Mutational analysis of a nanobody designed against a bacterial sensory rhodopsin transducer

Target, sensory rhodopsin transducer: MNDNNGKLQWVFPDCELPPAGDSLLEGHESIIVLNMNATKATVEFTLYFADQEPIGTISAEVEGERVRCFRLDNPEHLNGYIVPRETQYAVKLVSDVPVVVQYGRLDTRQTNMAFYTTMGLSV

Starting binder, a 116-residue nanobody (VHH): QLQLVESGGGLVQAGGSLRLSCTASGSTYGEGWFRQGPGKEREFVAYISVPRGTTYYADSVKGRFTISRDNAKNTLYLQMNSLKSEDTAVYYCAAYPPSDPSKLVWGKGTRVTVSS

Co-folded model of the target and the binder:
Amino acid sequence: MNDNNGKLQWVFPDCELPPAGDSLLEGHESIIVLNMNATKATVEFTLYFADQEPIGTISAEVEGERVRCFRLDNPEHLNGYIVPRETQYAVKLVSDVPVVVQYGRLDTRQTNMAFYTTMGLSV
Amino acid sequence: QLQLVESGGGLVQAGGSLRLSCTASGSTYGEGWFRQGPGKEREFVAYISVPRGTTYYADSVKGRFTISRDNAKNTLYLQMNSLKSEDTAVYYCAAYPPSDPSKLVWGKGTRVTVSS
Repeated sequence: MNDNNGKLQWVFPDCELPPAGDSLLEGHESIIVLNMNATKATVEFTLYFADQEPIGTISAEVEGERVRCFRLDNPEHLNGYIVPRETQYAVKLVSDVPVVVQYGRLDTRQTNMAFYTTMGLSV
Repeated sequence: QLQLVESGGGLVQAGGSLRLSCTASGSTYGEGWFRQGPGKEREFVAYISVPRGTTYYADSVKGRFTISRDNAKNTLYLQMNSLKSEDTAVYYCAAYPPSDPSKLVWGKGTRVTVSS
């Protein structure tokens, strides 16, 4: 496996989980991982905060030749970790095989919904 | 300060049912249930968002447990059906207070024992 299938480390420095809200669409965040390899990817998340120690190693898997959307509003996707809402943080994702990763955030507190997406920084 | 008080724990036979409650002293964005079995780390069970009421479950309890909330009473419930011996644990409710989201607040816990 080589860089043709992505990168091993992805960093998203500007994360914030909006409130769920009460509109038709729920406020949320997504980290989407595309695994183009034939083999399973094991990914580990680390969350960094402005005023507390990082929340370490949250492990998950993406099957070979699949895409998986990790919802940061869903604690089951994060091994039971509940992300605090309206709190600035950053995410580092490390994979054991090269992957492609995208971050997205939908804030629905107003009818003029705010949507933000980025590929971040891969290293 | 946000306070969370659990109740409803007890001894129940395998296959039985039990309902836990947690009363919150103030507003939250949602509350969760966690549990800690003998010799195990605390693990996620279920979560419900407030006020929307979106529910999330650990795979181990899907189809057997139902989380719900009475928003007027600030009370969170966990209906546990088809109980198994591996459900034996101290059950805790937890939430982030809106004023200090960096610190998860925990209740004191309520013990559930499932006898075979």

The site consists mostly of loops and takes in target residues Pro19 to Glu26 and Asp73 to Thr87, with Pro75 and Glu76 in a helix. Binder Phe34, Phe44, Tyr47 and Tyr96 cover a nonpolar patch that includes target Pro75, Ile82 and Pro84. Binder Arg52, Thr54 and Tyr56 meet target Glu26, and binder Tyr29 lies against target Pro19 and Arg85. Numbering is sequential along each chain and follows no antibody scheme. All structures and binding effects described here are computed, not measured. Each candidate is compared with its parent, the best design so far.

(1) Variant Y29W+R52L+Y56R is predicted to be strongly affinity-lowering. In the parent, Tyr29 hydrogen-bonds to target Glu86, Arg52 to the target backbone at Ser23 and Leu25, and Tyr56 to target Glu26 and Asp73. The candidate cannot be placed reliably on the target. Removing these polar groups may explain the loss, but no single mutation can be blamed.

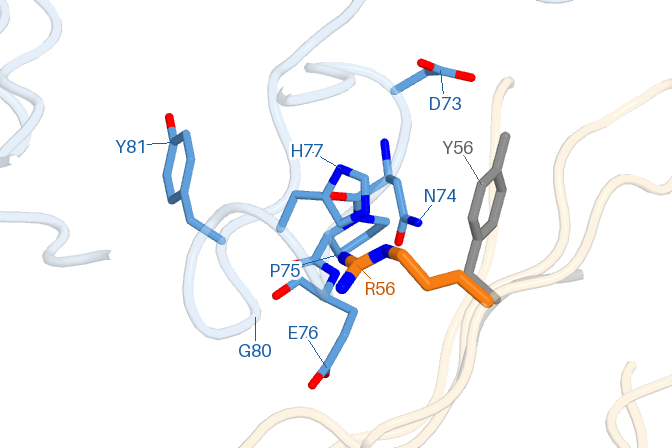
Y56R overlaid on the parent's pose near target Asp73, Pro75 and Glu76, with the old side chain gray, the new one orange and target residues blue. Only one of the repeated predictions is pictured each time, with dashes for its possible hydrogen bonds; a bond that most other predictions lack is treated as absent in the text.

(2) After Y56L, the binder is expected to bind far more loosely. Besides forming hydrogen bonds, binder Tyr56 rests against target Asp73, Asn74 and Pro75. Leucine has neither the flat ring nor the hydroxyl, and no dependable pose emerges, suggesting that hydrophobicity alone is insufficient on this partly polar surface.

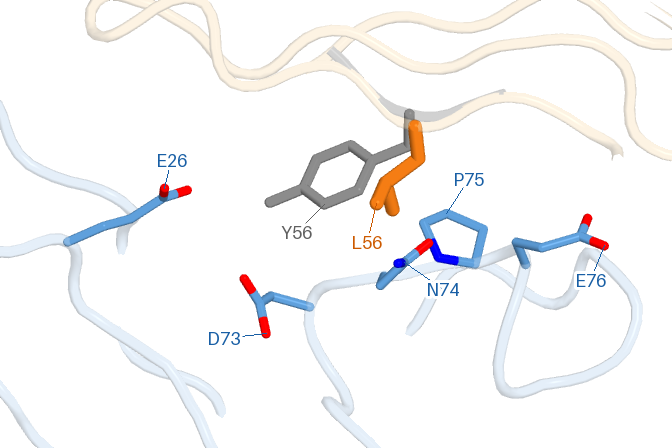
Y56L overlaid on the parent's pose, with target Glu26 and Asp73 to Glu76.

(3) With T54E+Y96F+P101S, the binder is predicted to bind the target much less avidly. Binder Thr54 hydrogen-bonds to target Glu26, which a glutamate could repel. Phenylalanine lacks the hydroxyl with which binder Tyr96 can bond to the backbone of target Ile82, while binder Pro101 only grazes the target. The candidate's pose is uncertain, so these causes remain conjectural.

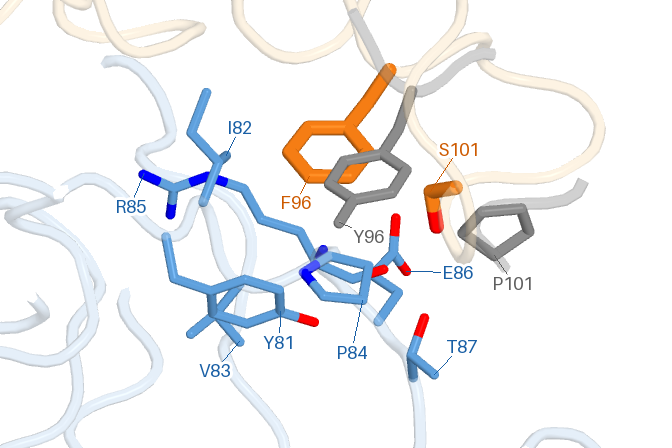
Y96F and P101S overlaid on the parent's pose, with target Tyr81 to Thr87.

(4) Introduced into this binder, G30S+S49E+S99D is a large setback for predicted binding. Binder Gly30 and Ser99 make no lasting target contact, whereas Ser49 brushes target Ala20 and Glu26. A glutamate there may bring like charges together, although no reliable pose is available to confirm this.

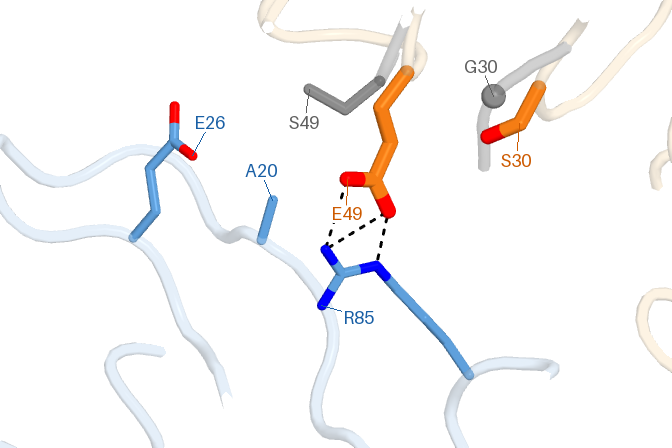
S49E and G30S, with target Ala20, Glu26 and Arg85.

(5) Computed binding by the Y47I+Y96F variant trails far behind that of the parent. Binder Tyr47 covers target Pro75 and Ile82, and binder Tyr96 lies along target Ile82 to Pro84. The new contacts are unresolved. Losing the ring at position 47, the hydroxyl at position 96, or both could loosen the hold around target Ile82.

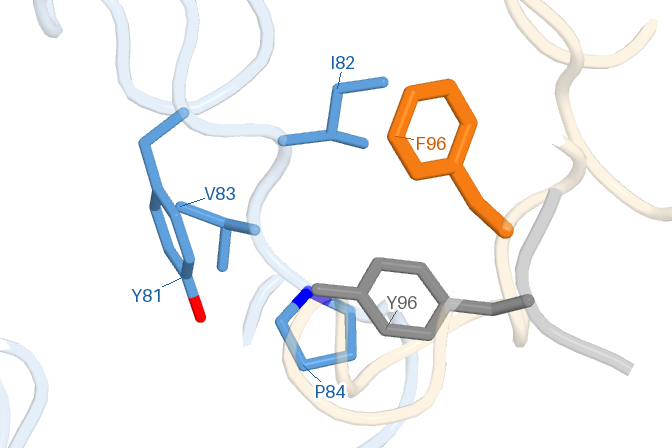
Y96F overlaid on the parent's pose, with target Tyr81 to Pro84.

(6) Variant G30S+S49E is predicted to be sharply affinity-lowering. It too lacks a settled pose, so the loss in candidate 4 does not require S99D. Repulsion between binder Glu49 and target Glu26 remains plausible, but replacing the flexible binder Gly30 could also distort its loop.

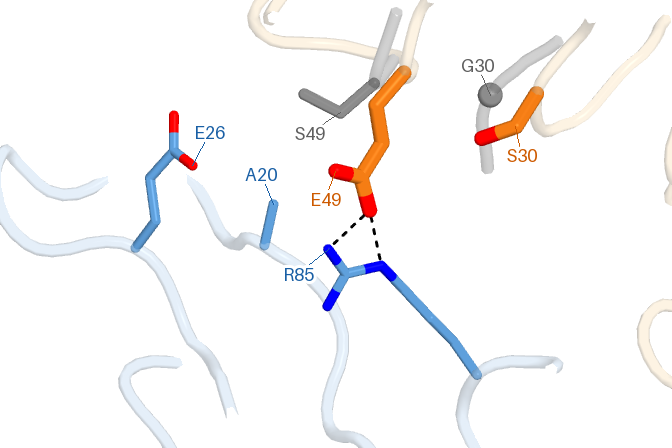
S49E and G30S, shown alongside target Ala20, Glu26 and Arg85.

(7) After Y47R, the binder is expected to bind much more loosely. A flexible, charged side chain replaces the ring that covers target Pro75 and Ile82, and the complex is no longer well defined. These nonpolar residues presumably offer little to offset the cost of burying a charge.

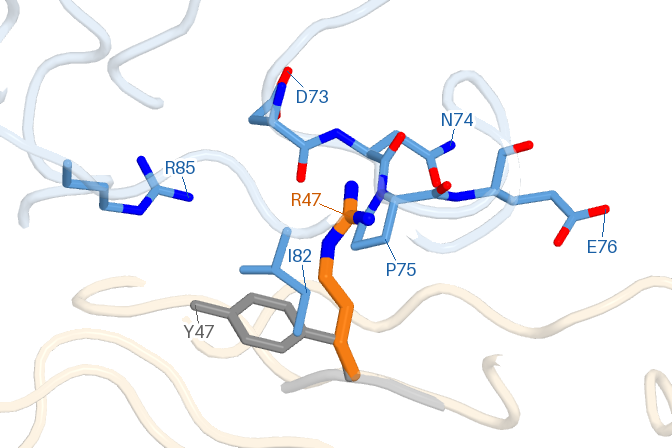
Y47R overlaid on the parent's pose, with target Asp73 to Glu76, Ile82 and Arg85.

(8) With Y29E+Y47V, the modelled binder binds the target far less avidly. Glutamate puts a negative charge where binder Tyr29 hydrogen-bonds to target Glu86, and valine is probably too short to span target Pro75 and Ile82. Either could contribute, and the candidate's placement is too uncertain to distinguish them.

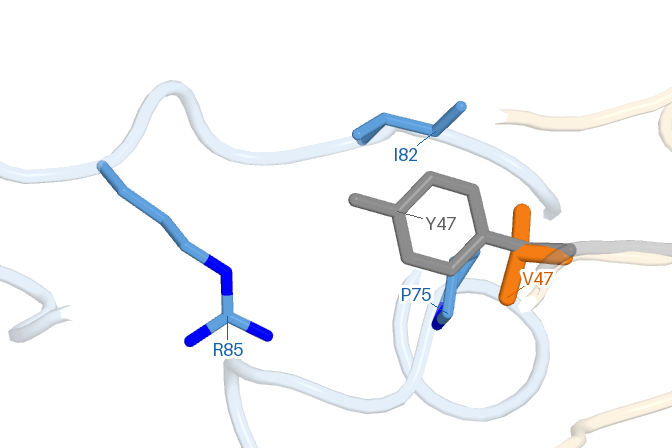
Y47V overlaid on the parent's pose, with target Pro75, Ile82 and Arg85.

(9) Introduced into this binder, P101S+L104Q is a setback for predicted binding. Binder Pro101 only skims target Pro84, Arg85 and Thr87, binder Leu104 has no persistent contact, and the candidate gives no trustworthy pose. The contacts do not explain the loss, though proline may help hold the loop's shape. The starting design remains the parent.

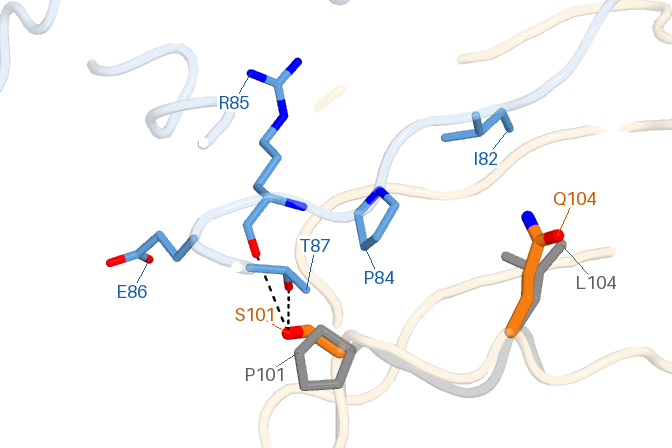
P101S and L104Q, with target Ile82 and Pro84 to Thr87.

(10) Computed binding by the Y29Q+S49Y variant surpasses that of the parent. Where serine hardly reaches the target, binder Tyr49 lies against target Pro19, Ala20 and Arg85, while binder Gln29 keeps only faint contact with target Arg85 and Glu86. Binder Arg52 gains hydrogen bonds to the target backbone at Ala20 and Gly21, and binder Tyr56 exchanges its bond to target Glu26 for one to Arg85. The new ring plausibly fills unused space, although its effect is not isolated. Both mutations are carried forward.

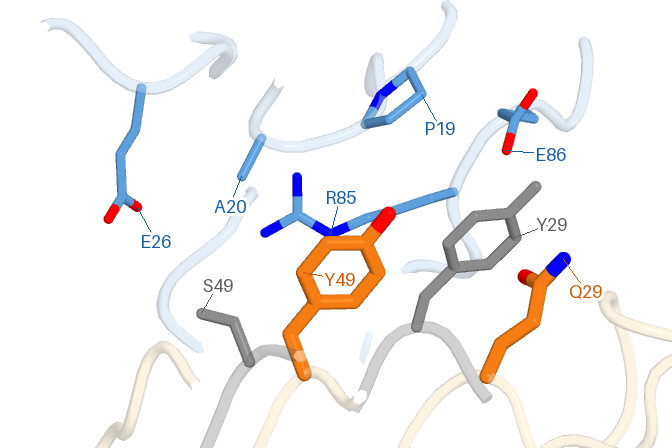
S49Y and Y29Q, with target Pro19, Ala20, Glu26, Arg85 and Glu86.

(11) Variant P98R is predicted to be affinity-enhancing. Neither proline nor arginine at this position touches the target consistently. Elsewhere, binder Tyr96 regains contact with target Val83, and binder Phe44 loses contact with target Glu76. The benefit may be indirect, perhaps because removing proline lets the loop settle differently. This candidate becomes the parent.

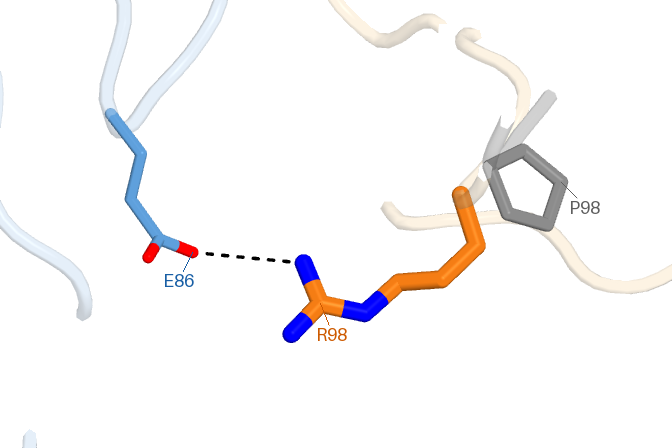
P98R, with target Glu86.

(12) After R52K+Y56N, the binder is expected to bind far more weakly. In the parent, Arg52 forms a salt bridge with target Glu26 and hydrogen-bonds to the target backbone at Ala20, Gly21 and Ser23. Lysine keeps the charge but lacks the branched donor group, while asparagine offers less surface than tyrosine to target Asn74 to Glu76. With no reliable pose, either change could be responsible.

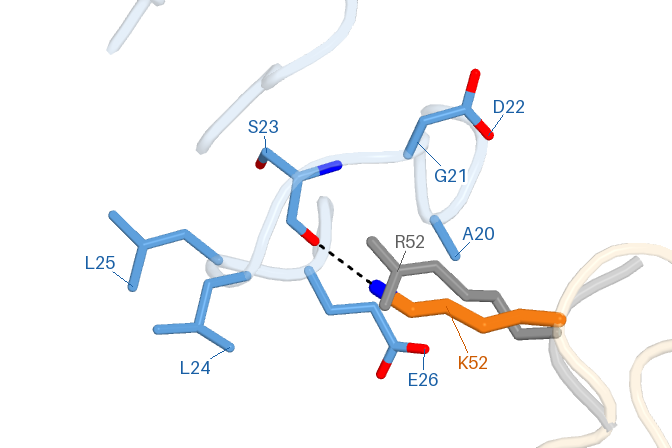
R52K, with target Ala20 to Glu26.

(13) With Y47M, the binder is predicted to bind the target less avidly. Methionine still reaches target Ile82 but contacts Gly80 instead of Pro75, and the binder adopts a different pose. A flexible nonpolar chain thus appears to be an incomplete substitute for the tyrosine ring.

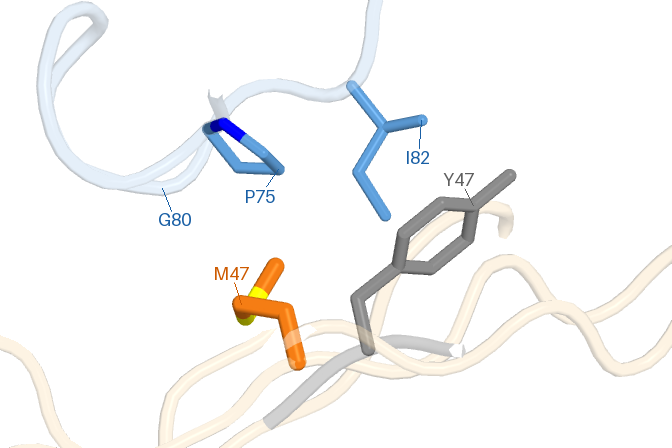
Y47M, with target Pro75, Gly80 and Ile82.

(14) Introduced into this binder, Q29Y+R98E+S99G is an improvement for predicted binding. The parent's Gln29 now rests on target Arg85 and hydrogen-bonds to Glu86; the restored tyrosine also rests on Arg85 but bonds to that residue's backbone. Binder positions 98 and 99 still make no stable contact, while binder Ser102 gains contact with target Thr87. Glycine may help the loop adjust, and a positive charge at position 98 seems unnecessary, but the effects are not separated. All three mutations are kept.

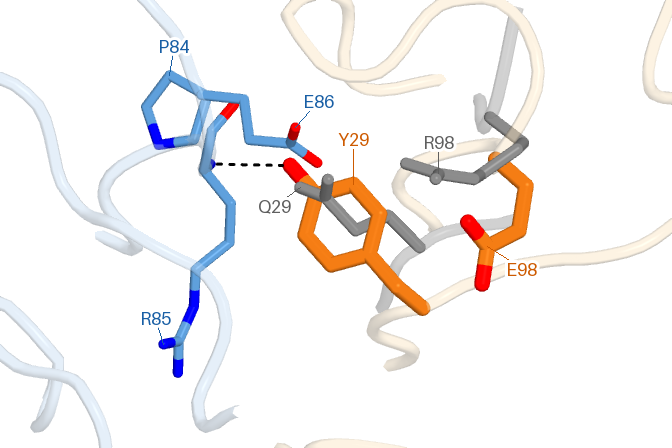
Q29Y and R98E, with target Pro84, Arg85 and Glu86.

(15) Computed binding by the Y47F+Y49N variant falls far short of the parent's. Binder Tyr49 lies against target Ala20 and Arg85 and hydrogen-bonds to the Ala20 backbone, a reach that asparagine probably cannot match. Phenylalanine at position 47 retains a ring suited to target Pro75 and Ile82, but the pose is unresolved and a cost from the missing hydroxyl cannot be excluded.

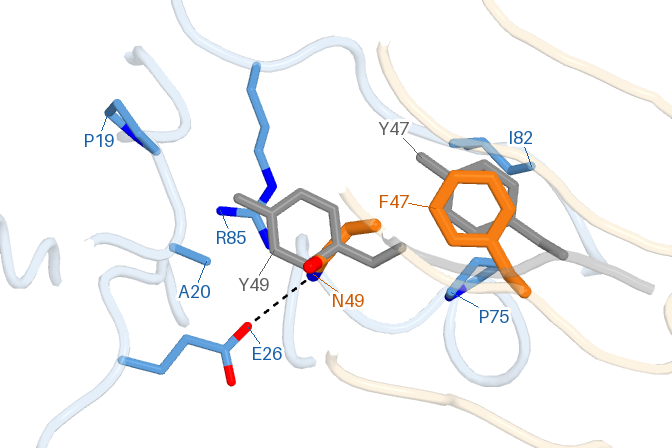
Y49N and Y47F, with target Ala20, Pro75, Ile82 and Arg85.

(16) Variant Y56F+P101I+S102Y is predicted to be strongly affinity-lowering. Binder Tyr56 now lies on target Asn74 to Glu76 without a hydrogen bond, so its contacts do not show why phenylalanine would be harmful. Replacing binder Pro101 may reshape the loop, and tyrosine may be too bulky where binder Ser102 meets target Thr87. No dependable pose settles the matter, and the parent is retained.

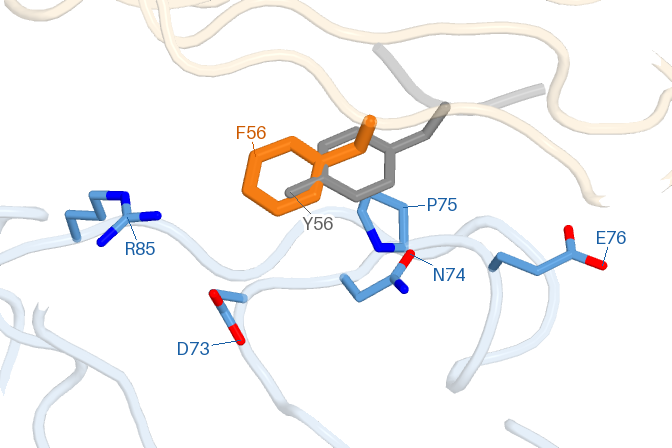
Y56F, with target Asp73 to Glu76 and Arg85.

The best design is candidate 14, which differs from the start by S49Y+P98E+S99G. It is predicted to bind far better than the start, through a confidently modelled interface.

Final binder: QLQLVESGGGLVQAGGSLRLSCTASGSTYGEGWFRQGPGKEREFVAYIYVPRGTTYYADSVKGRFTISRDNAKNTLYLQMNSLKSEDTAVYYCAAYPEGDPSKLVWGKGTRVTVSS

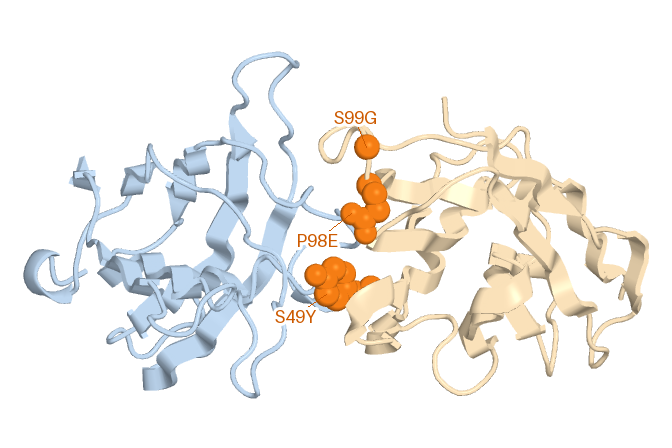
The final complex, with the target pale blue, the binder pale orange and side chains that differ from the start as orange spheres.

For this target, the predictions favor aromatic cover of the nonpolar patch, surrounded by hydrogen bonds to exposed backbone. Binder Phe34, Phe44, Tyr47 and Tyr96 cover the region around target Pro75 and Ile82, and binder Tyr56 lies along target Asn74 to Glu76. Single mutations support tyrosine over arginine or methionine at position 47 and over leucine at position 56. Combined mutations and contacts point to tyrosines at binder positions 29, 49 and 96, which bond to the target backbone at Arg85, Ala20 and Ile82, respectively. They also favor binder Arg52, which engages both target Glu26 and the neighboring loop. In the final model, target Glu76 pairs with binder Lys62 and the backbone of binder Tyr57, and binder Ser102 meets target Thr87.

The predictions disfavor candidates that shrink the interface tyrosines, place acidic side chains at binder positions 29, 49 or 54 near target Glu86 and Glu26, or replace binder Pro101, although most of this evidence comes from combined mutations. They leave more freedom at binder positions 98 and 99, outside the contact surface, where the favored loop has no proline at 98 and a glycine at 99.